The target is a DUF6415 family natural product biosynthesis protein from Streptomyces: MTVHTVLGDRAAYPRYEEVEELVLCLRGHIMLLIPEVETLACAQPKDDLCRTLALAGIAEARRKLRGDTGTGLASAVLHAQQLARACQALLLHHKRLTA

The starting design was a 94-residue minibinder: ESERERARRLYERLLAEHGLSEEELREEAGADDGEEGRRRAFRHIMFTLVRAAPDISTKELQLLQAYVALRLGVSHTAYAEVSLEVDEYVRRRR

Here is the predicted structure of the unmutated complex.
Amino acid sequence: MTVHTVLGDRAAYPRYEEVEELVLCLRGHIMLLIPEVETLACAQPKDDLCRTLALAGIAEARRKLRGDTGTGLASAVLHAQQLARACQALLLHHKRLTA
Amino acid sequence: ESERERARRLYERLLAEHGLSEEELREEAGADDGEEGRRRAFRHIMFTLVRAAPDISTKELQLLQAYVALRLGVSHTAYAEVSLEVDEYVRRRR
Repeated sequence: MTVHTVLGDRAAYPRYEEVEELVLCLRGHIMLLIPEVETLACAQPKDDLCRTLALAGIAEARRKLRGDTGTGLASAVLHAQQLARACQALLLHHKRLTA
Repeated sequence: ESERERARRLYERLLAEHGLSEEELREEAGADDGEEGRRRAFRHIMFTLVRAAPDISTKELQLLQAYVALRLGVSHTAYAEVSLEVDEYVRRRR
């Protein structure tokens, strides 16, 4: 699920508090996905290309988790979008490592 | 032989078989050294290849996506987003 998909179901712009709740949800999903993807990646041979991309993706996701929502609606939406894109990338890495 | 070398040979074979040039494809996409330019090149190259080789296997496609993304230095977000677009295109074509 992406921030664009969720927010696109609304007739008006979301409230800051609603975006903050989404950010917390996305952070939770990312925190759960990281160790799972890392375990799968490390089980692969060191020359596996999907392993290489997955480990780099985990590092990027960790960096995004260190960011914050900011203080305005636009900043919060941007942060939520960044987290949603990170979550989607981790899900692809998971899929490629289990195929 | 390493997975990277197998991926390189597959990529080069597909380009040669279909008279394609990576340099020309990058130019057509408006590629540059920026992150968005690399993303455009990745997307254009992948869609060109899957259109040129409609019988590409799922494993070959996944290998190409990973190799070309690493070769062009695209972000991991761009790798994932473009790969999902390409996967959906291939799925709908069936």

The site was mostly helical, with a hydrophobic middle and charged edges. Binder Ala66 and Leu70, on helix 4, covered a patch formed by target Leu49, Thr52 and Leu53, while Tyr79, Ala80 and Leu84, on helix 5, gathered around target Leu92. Binder Gln62, Gln65, Tyr79 and Asp87 surrounded target Arg96, and helix 1 reached the target loop carrying Asp47 and Asp48.

All structures and binding effects here were computed, with nothing measured. Each mutant was compared with the parent sequence, meaning the best design up to that point.

## Mutant 1: Y67M + D87R

Y67M + D87R ranked far worse than the starting design, and no reliable complex was predicted. Binder Tyr67 had only grazed target Leu49, whereas Asp87 had formed a salt bridge with target Arg96. Turning that attraction into repulsion is the likelier cause, though the substitutions were not separated.

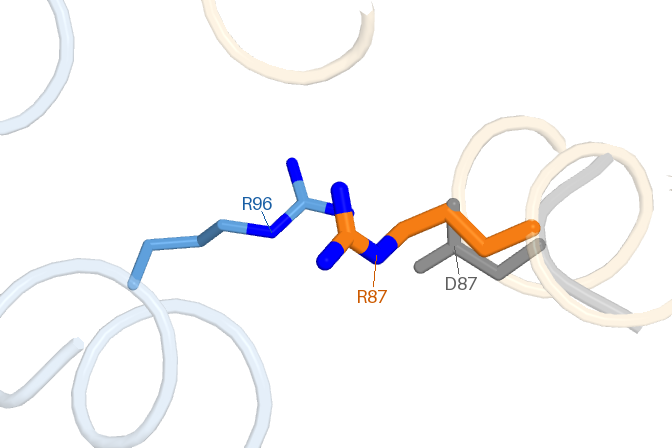
D87R beside target Arg96, with the mutant laid onto the parent pose (old side chain gray, new one orange, target residues blue). Here and below, any dashes link polar atoms that lie close in one sampled model; only those that persist from model to model count as bonds in the text.

## Mutant 2: Q62D

With Q62D, computed binding went up. The glutamine on binder helix 4 had simply rested against target Arg96. Aspartate kept that packing and added a salt bridge, giving the arginine another acidic partner, which probably explains the gain. Elsewhere, binder His76 acquired hydrogen bonds to target Glu60 and His93, while binder Glu3 lost its backbone hydrogen bond to target Asp47. Q62D was carried forward.

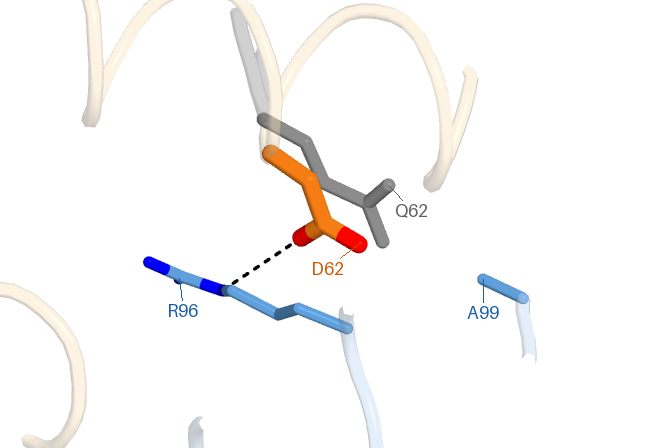
Q62D with target Arg96 and Ala99.

## Mutant 3: Q65H + L70Y

Computed binding fell sharply for Q65H + L70Y, which could not be placed with confidence. On helix 4, Gln65 had hydrogen-bonded to target Arg96, and Leu70 had nestled against target Leu49 and Leu53. Histidine may not reproduce the amide's geometry, and tyrosine may be too bulky for the leucine patch.

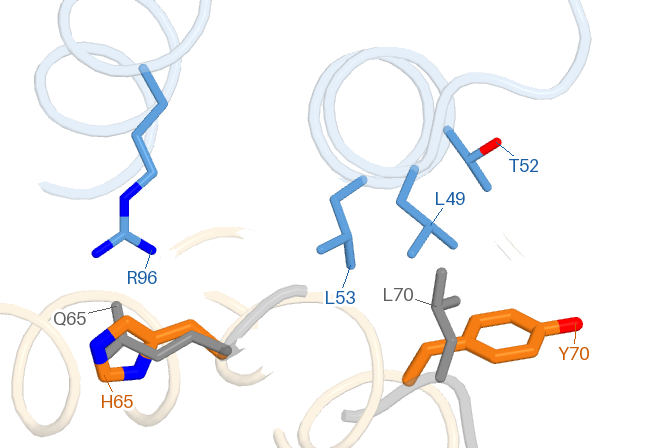
L70Y and Q65H with target Leu49, Thr52, Leu53 and Arg96.

## Mutant 4: H76K + E81Q

H76K + E81Q also ranked much worse, with no dependable pose. On helix 5, His76 had lain over target Ala56 and Gly57 while bonding to Glu60 and His93, and binder Glu81 had paired with target Arg85. Removing that salt bridge while introducing a long cationic side chain may have upset the charge match.

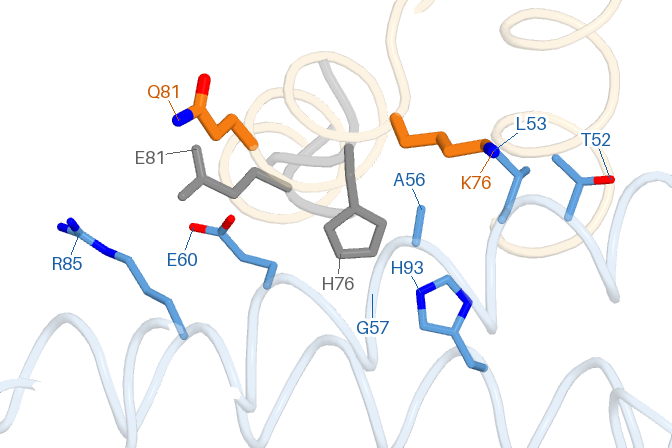
H76K and E81Q with target residues including Glu60, Arg85 and His93.

## Mutant 5: A7P + D62Y + Y79I

A7P + D62Y + Y79I brought a large drop in computed binding. Binder Tyr62 lay along target Lys95, Arg96 and Ala99 but offered no salt bridge. Binder Ile79 still met target Leu53, without the old tyrosine's packing against His93 or hydrogen bond to Arg96. Binder Pro7 pressed on target Leu49, although proline tends to disturb helices. The lost polar contacts with Arg96 plausibly outweighed the new packing.

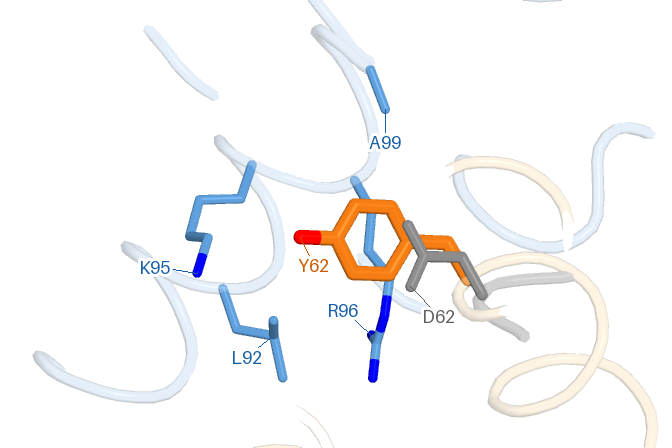
D62Y with target Leu92, Lys95, Arg96 and Ala99.

## Mutant 6: E3P + Y67R + L70R

E3P + Y67R + L70R ranked far below the parent sequence, and its placement was uncertain. Replacing binder Glu3 removed a negative charge near target Asp48, but the arginines replaced side chains that had covered target Leu49 and Leu53. Putting charge against that greasy surface was probably costly.

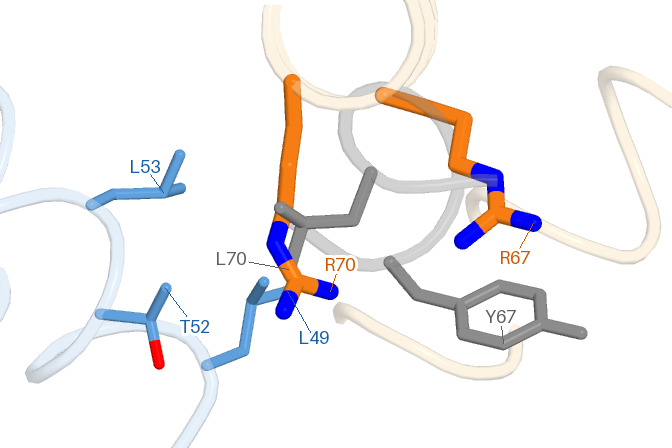
L70R and Y67R with target Leu49, Thr52 and Leu53.

## Mutant 7: R4M + D62F + H76L

For R4M + D62F + H76L, computed binding went down steeply, and no convincing complex emerged. Binder Arg4 had leaned on target Leu49, as methionine might too. However, phenylalanine could not keep the salt bridge to target Arg96, nor leucine the hydrogen bonds to target Glu60 and His93, and either loss may have contributed.

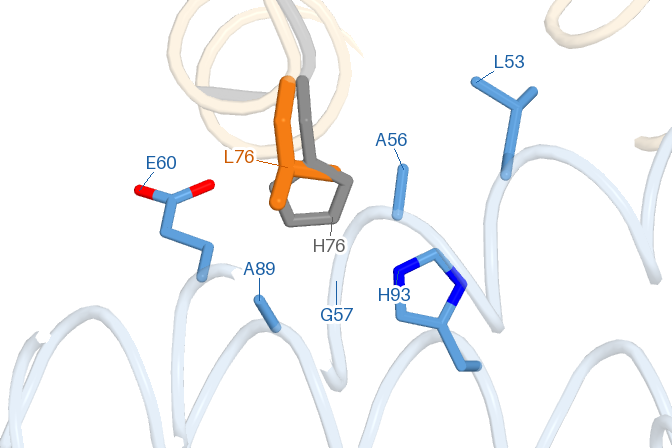
H76L laid onto the parent pose, with target residues including Ala56, Glu60 and His93.

## Mutant 8: D62N + A66L + L70V

D62N + A66L + L70V, all on helix 4, ranked far worse and gave no trustworthy pose. Asparagine removed the charge facing target Arg96. Binder Ala66 had sat at the edge of contact with target Leu49, Cys50 and Leu53, so leucine may have crowded them, while Val70 may have been too short to reach the target leucines.

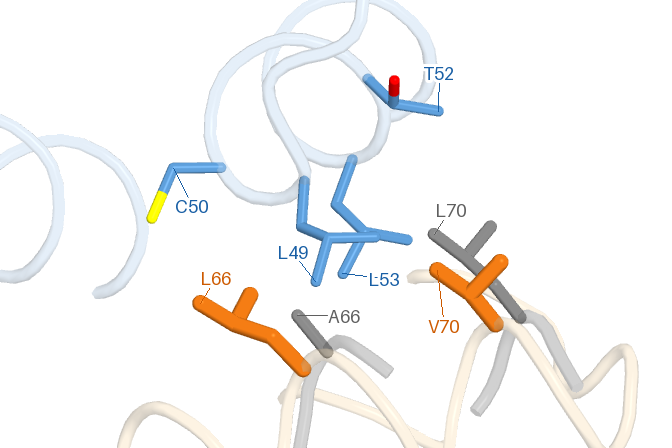
L70V and A66L with target Leu49, Cys50, Thr52 and Leu53.

## Mutant 9: L63V + L70F

Computed binding went down with L63V + L70F. Binder position 63 lost its faint contact with target Leu49, and Phe70 held on to target Leu49 but let go of Leu53. A flat ring seems to fit this patch less well than leucine, though the valine may share the blame.

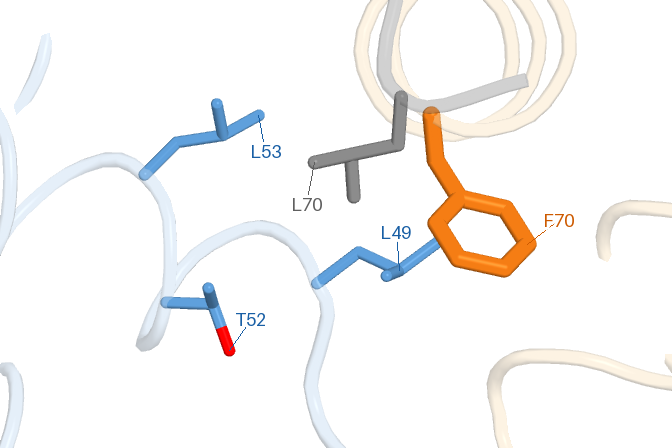
L70F with target Leu49, Thr52 and Leu53.

## Mutant 10: L63Q + L70I + L84Y

L63Q + L70I + L84Y ranked about level with the parent sequence and was not kept. Binder Ile70 preserved contact with target Leu49 and Leu53, and binder Gln63 only brushed the surface. On helix 5, Leu84 had met target Gln88, whereas Tyr84 lay against both Gln88 and Leu92 and hydrogen-bonded to their backbone. Binder His76 lost its hydrogen bonds, so gains and losses may have cancelled.

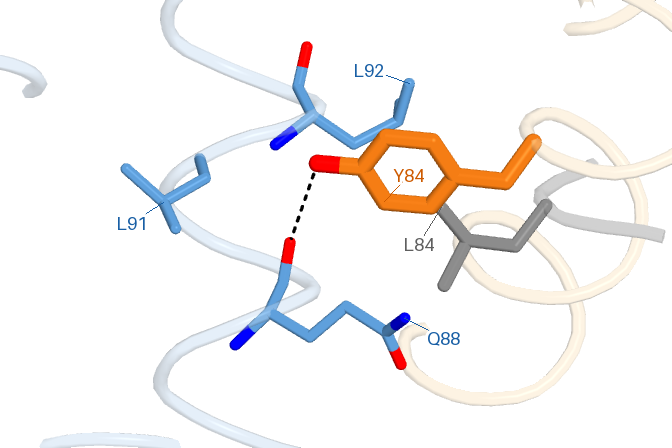
L84Y with target Gln88, Leu91 and Leu92.

## Mutant 11: E3R + Y67H + A80I

E3R + Y67H + A80I ranked better. On helix 1, Glu3 had faced the like charge of target Asp48. Arg3 instead formed a salt bridge with it, hydrogen-bonded to target Gln44 and rested on Cys50. Binder His67 touched target Leu49 more lightly than tyrosine had, and Ile80 met target Ala89 as alanine had. The charge reversal is the most persuasive explanation, although it was not tested alone. All three substitutions entered the parent sequence.

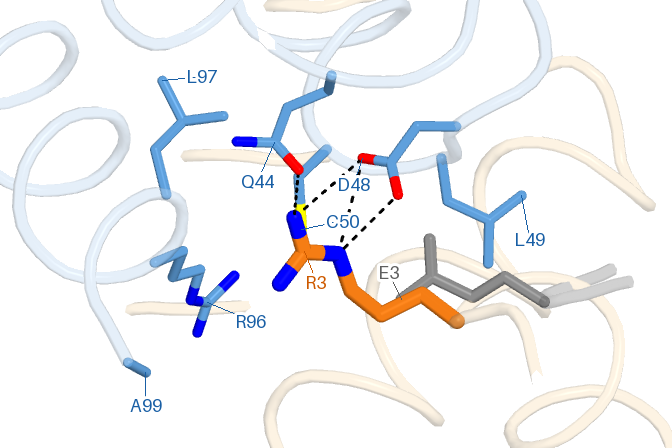
E3R with target residues including Gln44, Asp48 and Cys50.

## Mutant 12: I80L

I80L lowered computed binding. Both side chains sat against target Ala89, so the local contacts do not explain the drop. Farther along helix 5, Ser83 lost a hydrogen bond to target Arg96, perhaps because the different branching nudged the helix.

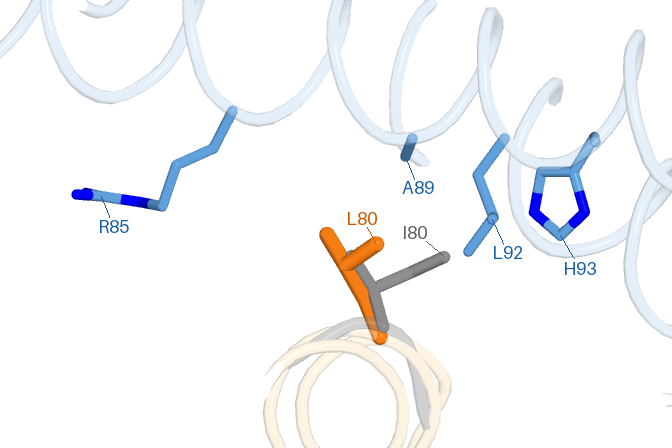
I80L with target Arg85, Ala89, Leu92 and His93.

## Mutant 13: H76S

H76S left the ranking essentially unchanged, and the parent sequence stayed. Serine kept contact with target Ala56 but gave up Gly57 and the hydrogen bonds to Glu60 and His93. Binder Ile80 gained packing against target Leu92 and His93, which may have compensated.

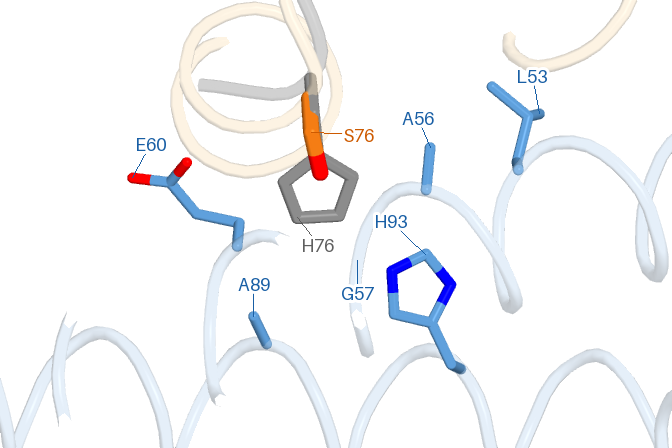
H76S with target residues including Ala56, Gly57, Glu60 and His93.

## Mutant 14: R3Q + A29G + H76S

R3Q + A29G + H76S ranked much worse. Binder Gln3 hydrogen-bonded to target Asp48 and the Leu49 backbone, but the salt bridge and the bond to Gln44 were gone. Binder Ser76 hardly reached the target, though that substitution had been neutral alone. Losing the arginine is the obvious suspect, but Gly29, despite making no stable target contact, could also have loosened helix 2.

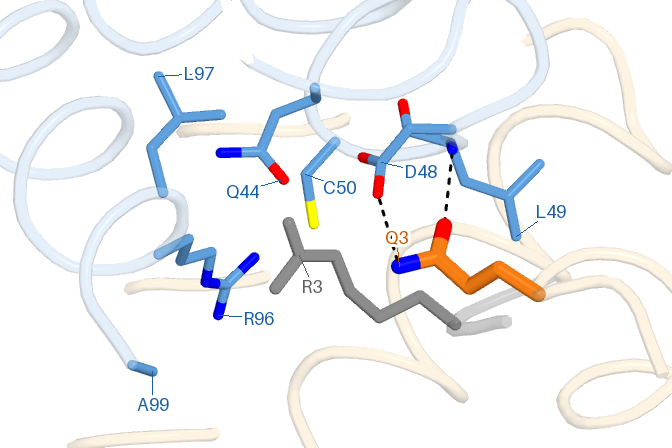
R3Q with target residues including Gln44, Asp48 and Leu49.

## Mutant 15: H76S + I80A

With H76S + I80A, computed binding rose. Binder Ser76 now hydrogen-bonded to target His93 and, through its own backbone, to Glu60. The restored Ala80 met target Leu92 as well as Ala89, and binder Thr77 and Tyr79 gained packing against target Arg85 and Leu92, respectively. Since H76S alone was neutral, alanine made the difference in this background, perhaps because two small residues let helix 5 seat better. Both substitutions were kept.

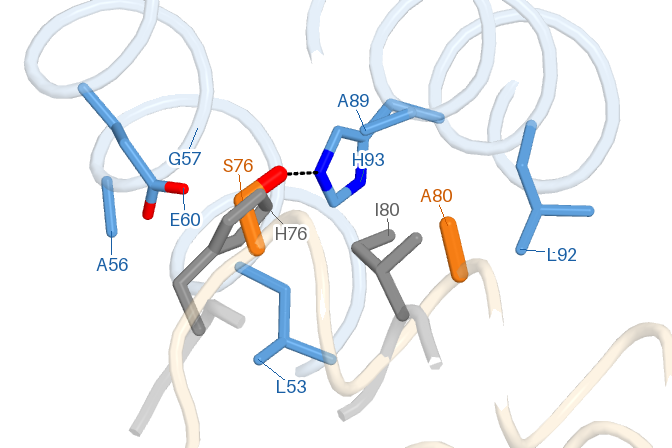
H76S and I80A with target residues including Glu60, Ala89, Leu92 and His93.

## Mutant 16: D62I + Q65R + Y79M

D62I + Q65R + Y79M sent computed binding far down. All three binder positions faced target Arg96: Ile62 scarcely reached it, Arg65 brought a like charge close, and Met79 lay against it without the tyrosine's hydrogen bond. The salt bridges from binder positions 62 and 87 both vanished. Dismantling this polar network probably caused the fall.

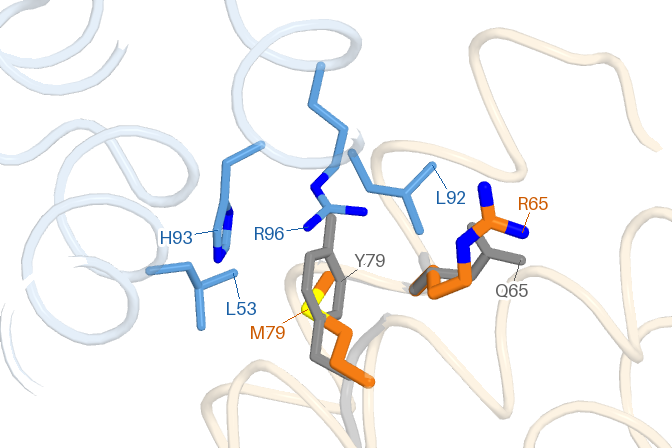
Y79M and Q65R with target Leu53, Leu92, His93 and Arg96.

## What the target wants

The best design was mutant 15, which ranked far better than the start and differed from it by E3R + Q62D + Y67H + H76S: ESRRERARRLYERLLAEHGLSEEELREEAGADDGEEGRRRAFRHIMFTLVRAAPDISTKELDLLQAHVALRLGVSSTAYAEVSLEVDEYVRRRR

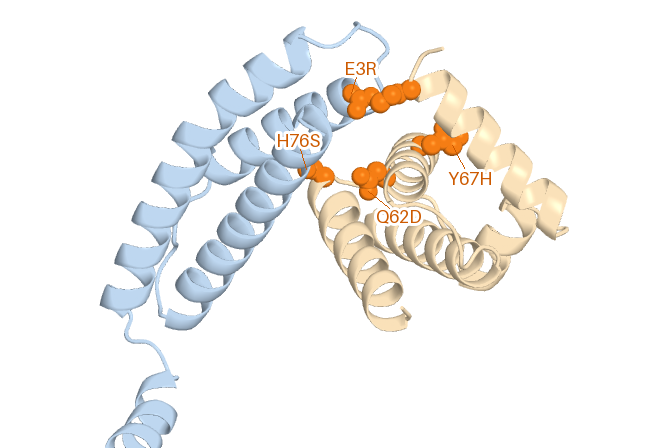
The final complex, with the target pale blue, the binder pale orange and side chains that differ from the start as orange spheres.

The predictions favor an acidic, hydrogen-bonding surround for target Arg96, built from binder Asp62, Gln65, Tyr79 and Asp87. They also favor complementary charges at the edges, with binder Arg3 facing target Asp48 and binder Glu81 facing target Arg85. In between, binder position 70 appears to need leucine or isoleucine against target Leu49 and Leu53, and helix 5 did best with small residues at both 76 and 80.

The changes to avoid, inferred mostly from combined substitutions, are stripping polar partners from target Arg96 or placing positive charge beside it, and putting aromatic or charged side chains at binder position 70.